# Substitutions in a minibinder against a STAS/SEC14 domain-containing protein

Target, a STAS/SEC14 domain-containing protein from Alteromonadaceae (possibly one domain of it): MQETAHGNFSIEVDGRLLINRYSEGFNIVGINALTSALLDAAKSLDKWVLLQLPEPSAGLTNDAIPVMLHAYNQLQKAGCVAVGLHDNSLFVRAGYTHKGITVTLPFLIDKEESKLRSWLMARLDD

Starting minibinder, 67 residues: MDYEKRVKELLEEFKRLKEEGDSPEDLRKVGDAIVEVFGKISAEEWNKVFKKYRDALKDLIEELDKQ

Modelled complex:
């Protein structure tokens, strides 16, 4: 209640593909805002995939990391079957590879956006 | 602790190690230390520190990606 949301994001819907661009540091309130926006954007979709495109400034404060892990579980329950994450931020890379982040849904991190898109579309066909 | 000063010191160390041709492992350790600092500060401070050292941080990211 007393903290404002930090972190900038946008969401684009392209059929069953959601594209989330984001930048700067996210706090807990910011992750909750992002999660709510994703769930709202996908509310009419029974099966969808997520492409996340961080800018180099993007990342999560240490206390926001477990909140984001929970958010992926919420997305999965809401029909998300895979997440592709563009490897474009040192802070995001470290959070998902070093800090013991374990995501239960199919998750791919790659430097090439085109590979992420192809992989995500294949998950929709399965 | 003055986290902004710590980031500045780490960026200076990264530059020195790169210029001396030190191992990729040592460069990665400095990158890891910078990530640790950013995770401990508030999101408000994150934006201020990144903005102040944007060019140096981007250069560090690019160098680490070359490995």
């Amino acid at each position: 209640m007393q903290e404002t949301a930090h972190g900038n994001f946008s969401i684009e819907v392209d059929g069953r593909l959601l594209i989330n661009r984001y930048s700067e540091g996210f706090n807990i309130v910011g992750i909750n805002a992002l999660t709510s926006a994703l769930l709202d954007a996908a509310k009419s979709l029974d099966k969808w995939v997520l492409l996340q495109l961080p800018e180099p400034s993007a990342g999560l404060t240490n206390d926001a990391i477990p909140v984001m892990l929970h958010a992926y579980n919420q997305l999965q329950k809401a029909g998300c079957v895979a997440v592709g994450l563009h490897d474009n931020s040192l802070f995001v890379r470290a959070g998902y590879t070093h800090k013991g982040i374990t995501v239960t849904l199919p998750f791919l991190i790659d430097k090439e956006e085109s590979k992420l898109r192809s992989w995500l579309m294949a998950r929709l066909d399965d | 602790m003055d986290y902004e000063k710590r980031v500045k010191e780490l960026l200076e160390e990264f530059k020195r190690l790169k210029e001396e041709g030190d191992s990729p492992e040592d460069l990665r350790k400095v990158g890891d230390a910078i990530v640790e600092v950013f995770g401990k500060i508030s999101a408000e401070e994150w934006n201020k520190v990144f903005k102040k050292y944007r060019d140096a941080l981007k250069d560090l990211i690019e160098e680490l990606d070359k490995q």

Binder helices 2 and 3 cover the target's hydrophobic L90, F91 and A94, and reach H6, E24, G25 and the stretch from P56 to N62. Target R93 and K111 add positive charge. All structures and binding effects described here are computed predictions, not measurements. Each variant is compared with the baseline, the best design so far.

## A to H at position 43, F to T at position 50

Binder A43 touches target H6, while F50 rests against target P56, S57 and F91. Would these helix 3 substitutions make the binder better?

Result: Probably not; predicted binding is far worse. No reliable bound arrangement emerges. Small, polar threonine may be a poor replacement for the phenyl ring, though histidine could also contribute.

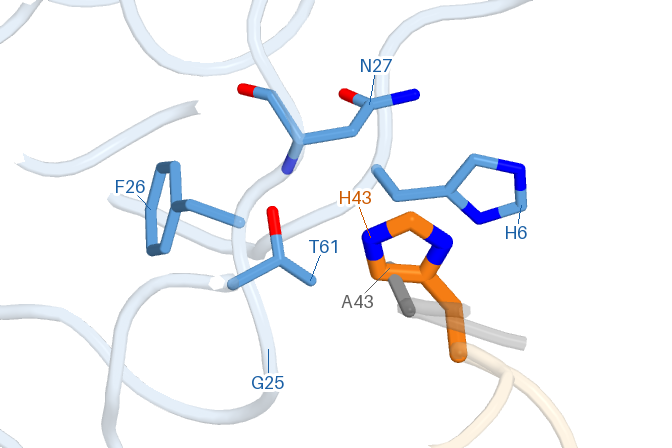
A to H at position 43 (old side chain gray, new orange) is shown with target H6, G25 and N27 (blue). Throughout, dashed lines are the polar contacts of just the one model drawn; the text counts only contacts that most of the models share.

## F to M at position 38, F to L at position 50

Both binder phenylalanines touch target F91, and F50 also meets target P56 and S57. If built, would this variant beat the baseline?

Result: Probably not; it is expected to fall far short. M38 still reaches target F91, but L50 keeps only target S57. Binder W46 and L64 lose target T61 and L90, respectively. Flat rings may fill this surface better than aliphatic chains.

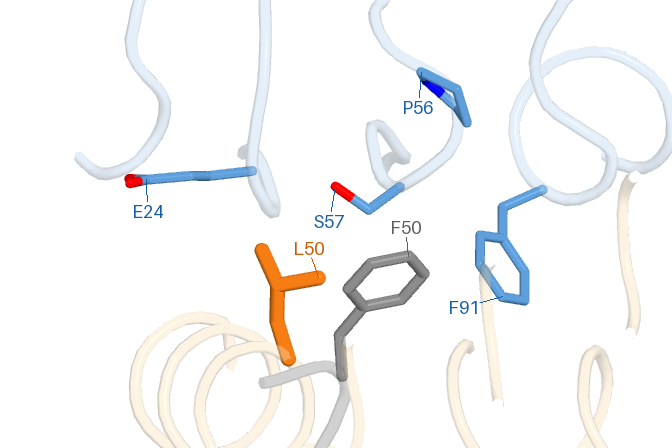
F to L at position 50 is shown with target P56, S57 and F91.

## A to F at position 43, W to Q at position 46

Binder A43 touches target H6. Binder W46 lies against target G25, G59, L60, T61 and F91 and hydrogen-bonds to the target's S57 backbone. Does replacing both damage binding?

Result: It does; predicted binding suffers greatly, and the binder's placement becomes uncertain. Glutamine can donate a hydrogen bond but lacks a ring to lay against the target's glycines, and phenylalanine may crowd position 43.

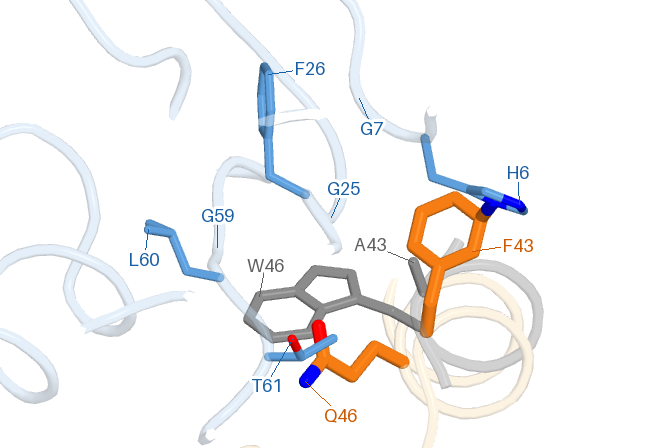
W to Q at position 46 and A to F at position 43 are shown with target H6, G25 and G59.

## A to M at position 43, F to H at position 50

Binder A43 meets target H6, and F50 meets target P56, S57 and F91. Is my colleague right that this variant binds more poorly?

Result: Yes, far more poorly in the prediction, which yields no dependable complex. Histidine may be too polar for position 50, or methionine too long for 43.

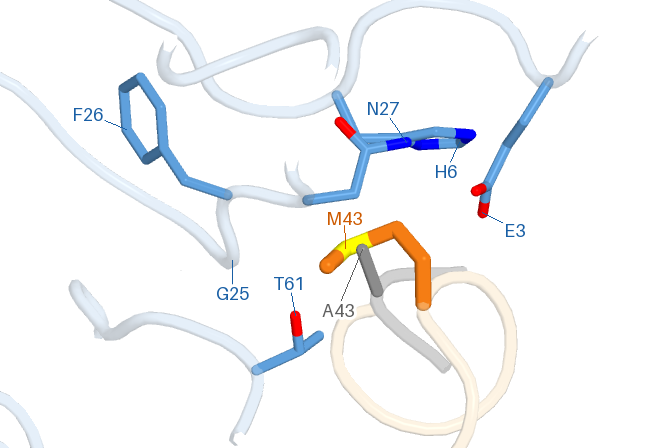
A to M at position 43 is shown with target H6, G25 and N27.

## A to Q at position 43, L to I at position 64

Binder A43 contacts target H6, and L64, late in helix 3, contacts target L90. Would these substitutions improve the binder?

Result: Probably not; modelled binding is far worse. Q43 keeps target H6, and binder N47 gains a hydrogen bond to target E24. However, I64 has no steady contact, and binder W46 loses target T61. The lost packing may outweigh the added bond.

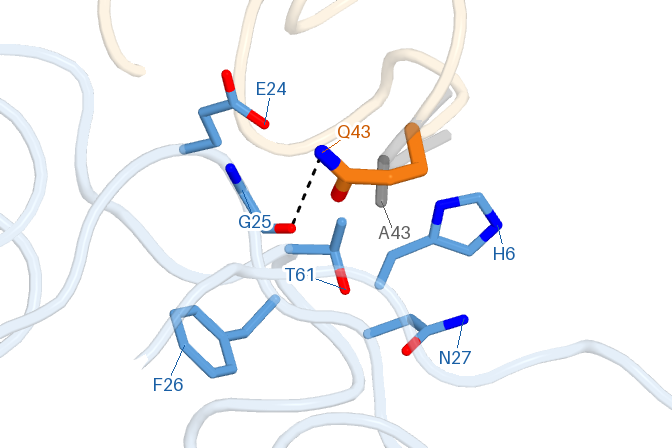
A to Q at position 43 is shown with target H6, E24 and T61.

## V to L at position 35, F to I at position 38

On binder helix 2, V35 touches target L90, F91 and A94, and F38 shares target F91. Would this variant outdo the baseline?

Result: Probably not; it is predicted to fall far short, with no trustworthy placement. Both positions stay hydrophobic, which suggests that shape matters too.

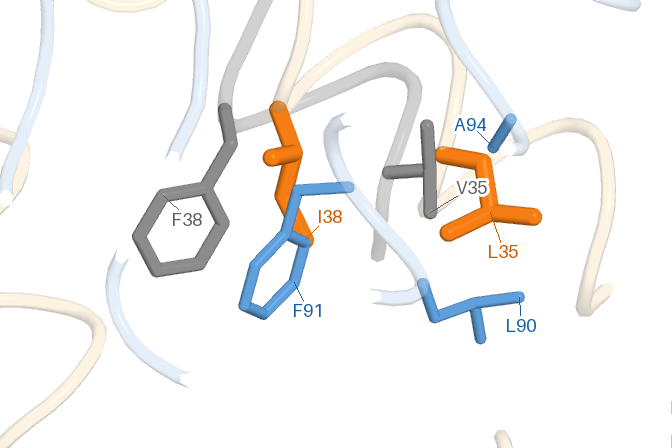
V to L at position 35 and F to I at position 38 are shown with target L90, F91 and A94.

## V to A at position 35, D to K at position 65

Binder V35 sits against target L90, F91 and A94, while D65 forms salt bridges with target R93 and K111. Do these substitutions harm binding?

Result: They don't; predicted binding improves, and both enter the baseline. A35 keeps target L90 and F91. K65 trades the salt bridges for a hydrogen bond to target N88 and a backbone hydrogen bond to target K111. Binder I34 gains target L90 as L64 loses it, and binder K58 and I61 reach target P56. Smaller alanine may let the helices settle differently, but neither substitution can be credited alone.

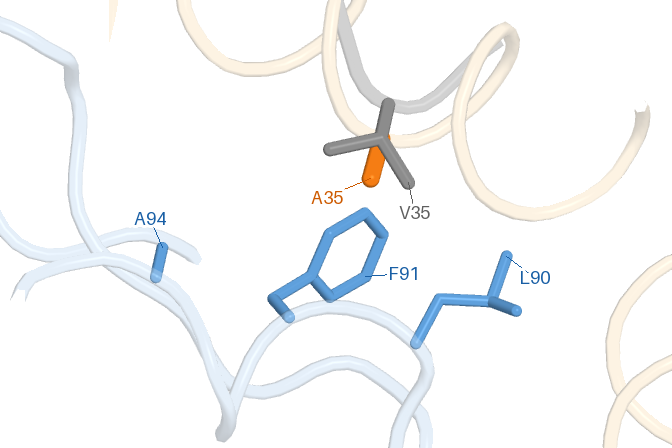
V to A at position 35 is shown with target L90, F91 and A94.

## W to L at position 46, F to L at position 50

These binder rings together cover target G25, F91 and much of the loop from P56 to T61. Is my colleague right to expect weaker binding from leucines?

Result: Yes, predicted binding is far weaker, and no convincing complex forms. Leucine offers neither a flat face nor a side-chain hydrogen bond to target S57, which may explain the loss.

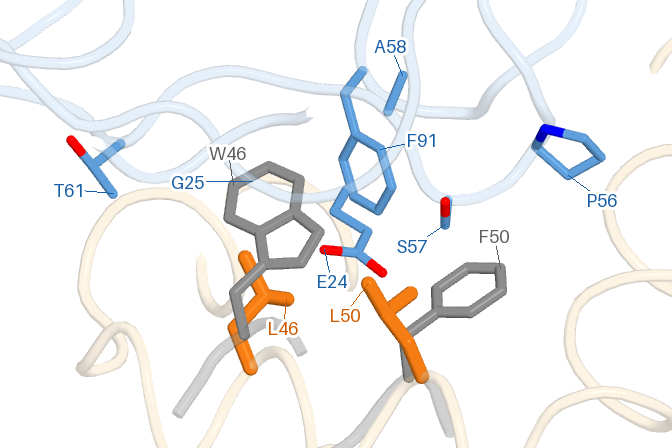
W to L at position 46 and F to L at position 50 are overlaid on the baseline's pose, with target G25, P56, S57 and F91.

## G to L at position 31, I to V at position 61

Binder G31 grazes target L90, while I61 contacts target P56, S89 and L90. Would this pair make a better binder?

Result: Probably not; computed binding is worse. L31 now rests on target L90, but binder A35 loses that contact, and V61 no longer reaches target P56. Leucine may simply displace existing packing, while valine seems too short.

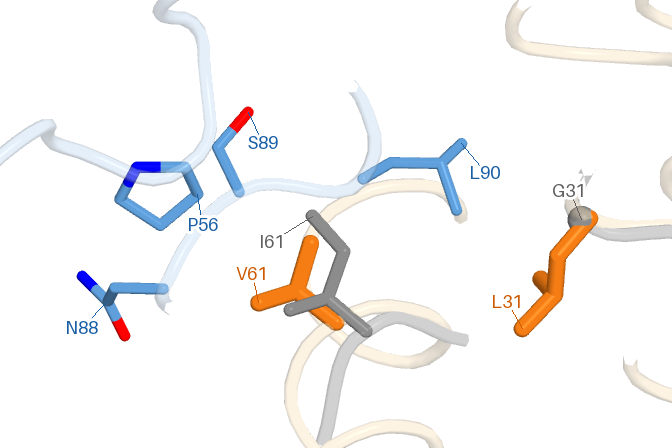
I to V at position 61 and G to L at position 31 are shown with target P56, S89 and L90.

## F to Y at position 38, K to E at position 40

Binder F38 leans on target F91, and K40 only brushes target N62. Assuming this variant were made, would it beat the baseline?

Result: Probably not; it is expected to bind far less well. Both positions keep their contacts, but binder I34, K58 and I61 lose target L90, P56 and S89, respectively. The added hydroxyl may shift the helices, although the charge reversal could also matter.

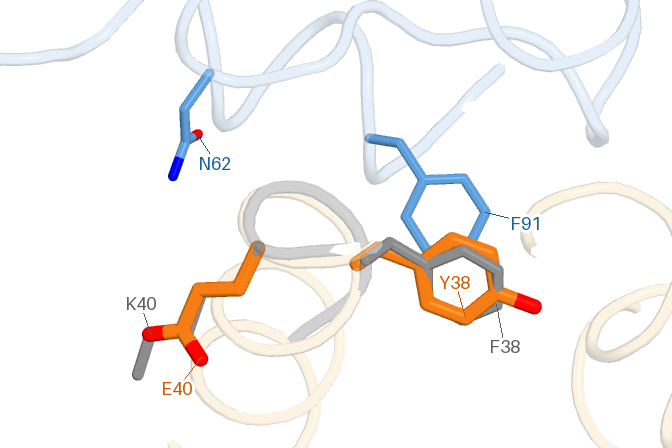
F to Y at position 38 and K to E at position 40 are shown with target N62 and F91.

## E to L at position 44, W to E at position 46

Binder E44 touches target H6, and W46 spans target G25, G59 to T61 and F91. Does this variant damage binding?

Result: It does; modelled binding suffers badly, leaving the binder without a reliable position. Burying a negative charge that cannot donate a hydrogen bond to the target's S57 backbone is a plausible cause.

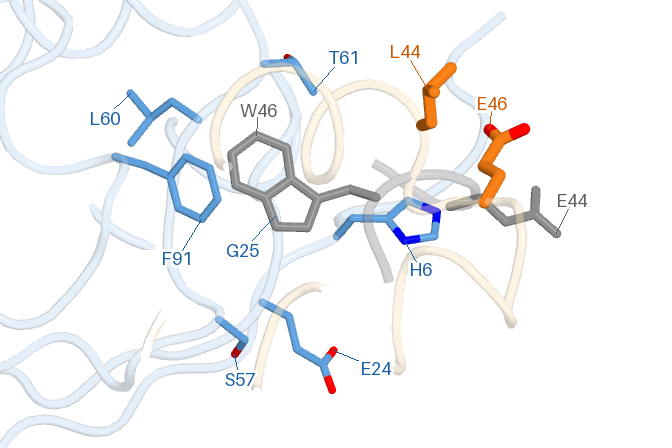
W to E at position 46 and E to L at position 44 are overlaid on the baseline's pose, with target H6, G25 and S57.

## F to V at position 38, W to F at position 46

Binder F38 and W46 both touch target F91, and W46 bonds to the target's S57 backbone. Does this variant bind more poorly, as my colleague thinks?

Result: Yes, the predicted loss is large, and the bound arrangement is uncertain. Phenylalanine keeps a ring at 46 but has no side-chain donor, and valine may leave a gap at 38.

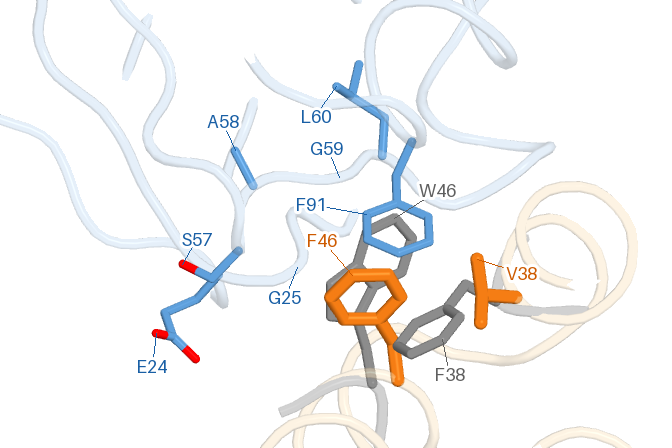
W to F at position 46 and F to V at position 38 are shown with target G25, S57 and F91.

## L to Q at position 57, L to F at position 64

Both binder leucines lightly touch target L90, and L64 also skims target K111. Would these substitutions help?

Result: Probably not; predicted binding is far worse. F64 spreads over target D87 to L90 and R93, with a backbone hydrogen bond to target K111, while Q57 grazes target F91. Yet binder I34 and A35 lose target L90, and W46 loses target T61. The new ring may pry the interface apart, or glutamine may disturb the binder's own packing.

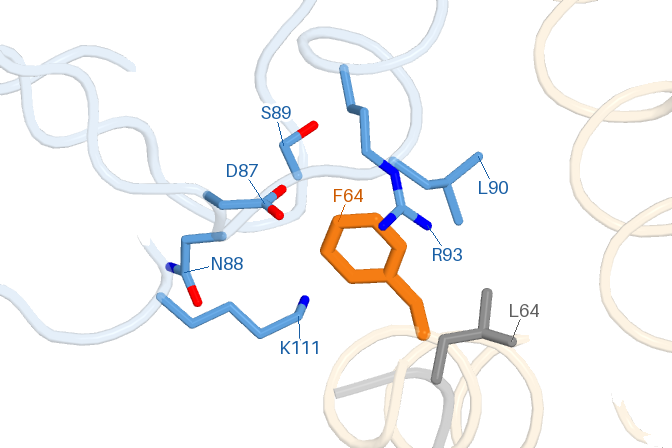
L to F at position 64 is shown with target D87, N88, L90, R93 and K111.

## W to V at position 46, E to H at position 62

Binder W46 covers target G25, G59 to T61 and F91, while E62 hardly reaches target N88. If built, would this variant surpass the baseline?

Result: Probably not; it is predicted to fall far behind, with no credible placement. Valine is likely too short to span the site, and its side chain cannot bond to target S57.

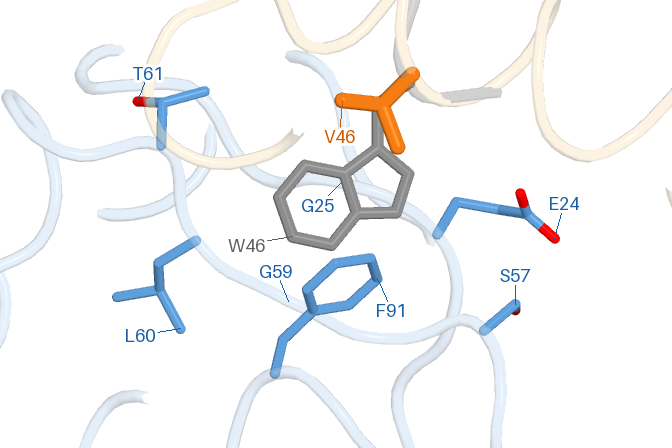
W to V at position 46 is shown with target G25, S57, G59 and F91.

## W to H at position 46, I to M at position 61

Binder W46 covers target G25, G59 to T61 and F91 and bonds to target S57. Binder I61 meets target P56, S89 and L90. Does replacing them hurt binding?

Result: It doesn't; predicted binding improves, and both substitutions join the baseline. H46 keeps target G25, G59, F91 and the S57 backbone bond, giving up target L60 and T61. M61 exchanges target S89 for F91. Binder A43 gains target G25, while N47 loses target E24. Like tryptophan, histidine combines a flat ring with an NH donor, and flexible methionine may suit the hydrophobic patch. Their separate contributions are unknown.

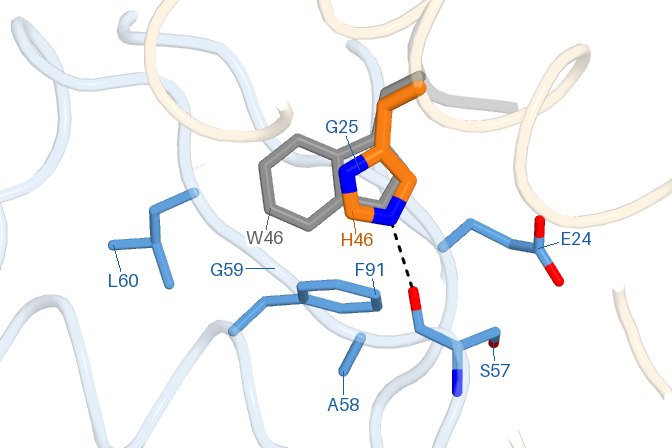
W to H at position 46 is shown with target G25, S57, G59 and F91.

## R to Q at position 28, E to S at position 44

Binder R28 and E44 only brush target L90 and H6, respectively. Is my colleague right that this variant binds more weakly?

Result: No, predicted binding is comparable, and the baseline stays. Q28 makes no lasting contact and S44 still grazes target H6, suggesting that both are peripheral.

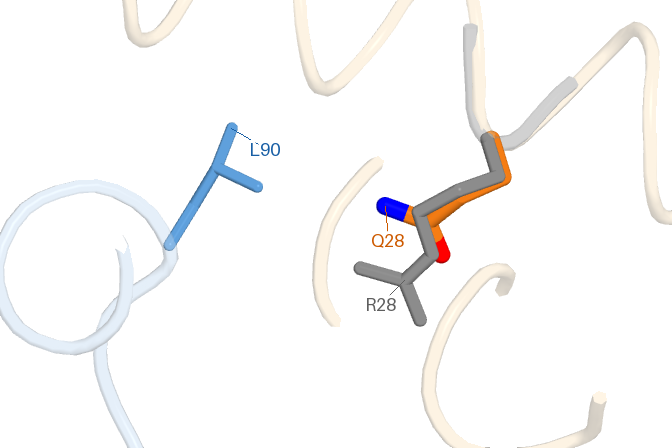
R to Q at position 28 is shown with target L90.

## K to N at position 40, E to S at position 44

Binder K40 skims target N62, and E44 skims target H6. Would these substitutions make the binder better?

Result: Probably not; modelled binding looks unchanged, so neither is kept. N40 hydrogen-bonds to target N62, binder A35 picks up target F91, and S44 stays marginal. These contacts don't explain the lack of improvement.

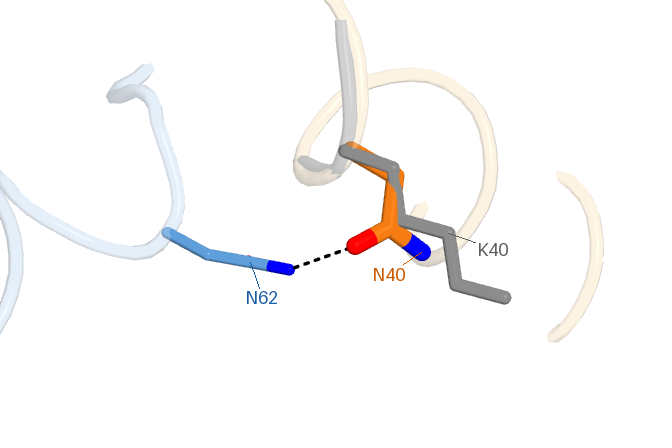
K to N at position 40 is shown with target N62.

## What does this target want from a binder?

The best design carries V to A at position 35, W to H at position 46, I to M at position 61 and D to K at position 65. It is predicted to bind far better than the start, with a confidently modelled interface.

Final sequence: MDYEKRVKELLEEFKRLKEEGDSPEDLRKVGDAIAEVFGKISAEEHNKVFKKYRDALKDLMEELKKQ

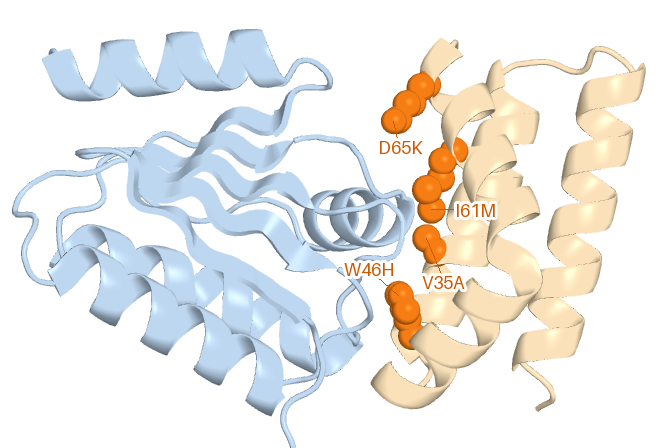
The final complex shows the target in pale blue, the binder in pale orange and the substituted side chains as orange spheres.

The predictions favor hydrophobic cover for target P56, L90 and F91, supplied by binder I34, a small A35, phenylalanines at 38 and 50, and a flexible M61. At binder position 46, they favor a ring with an NH donor, lying against target G25 and G59 and bonding to the target's S57 backbone. Hydrogen bonds from binder G39 to target N62, N47 to target G25, and K65 to target N88 and K111 frame this packing.

Because every variant pairs two substitutions, the cautions are tentative. The predictions argue against replacing binder F38 or F50, enlarging A43, removing the ring or donor at 46, or adding bulk at 31, 35 or 64. New contacts appear to be a poor trade when they cost existing packing.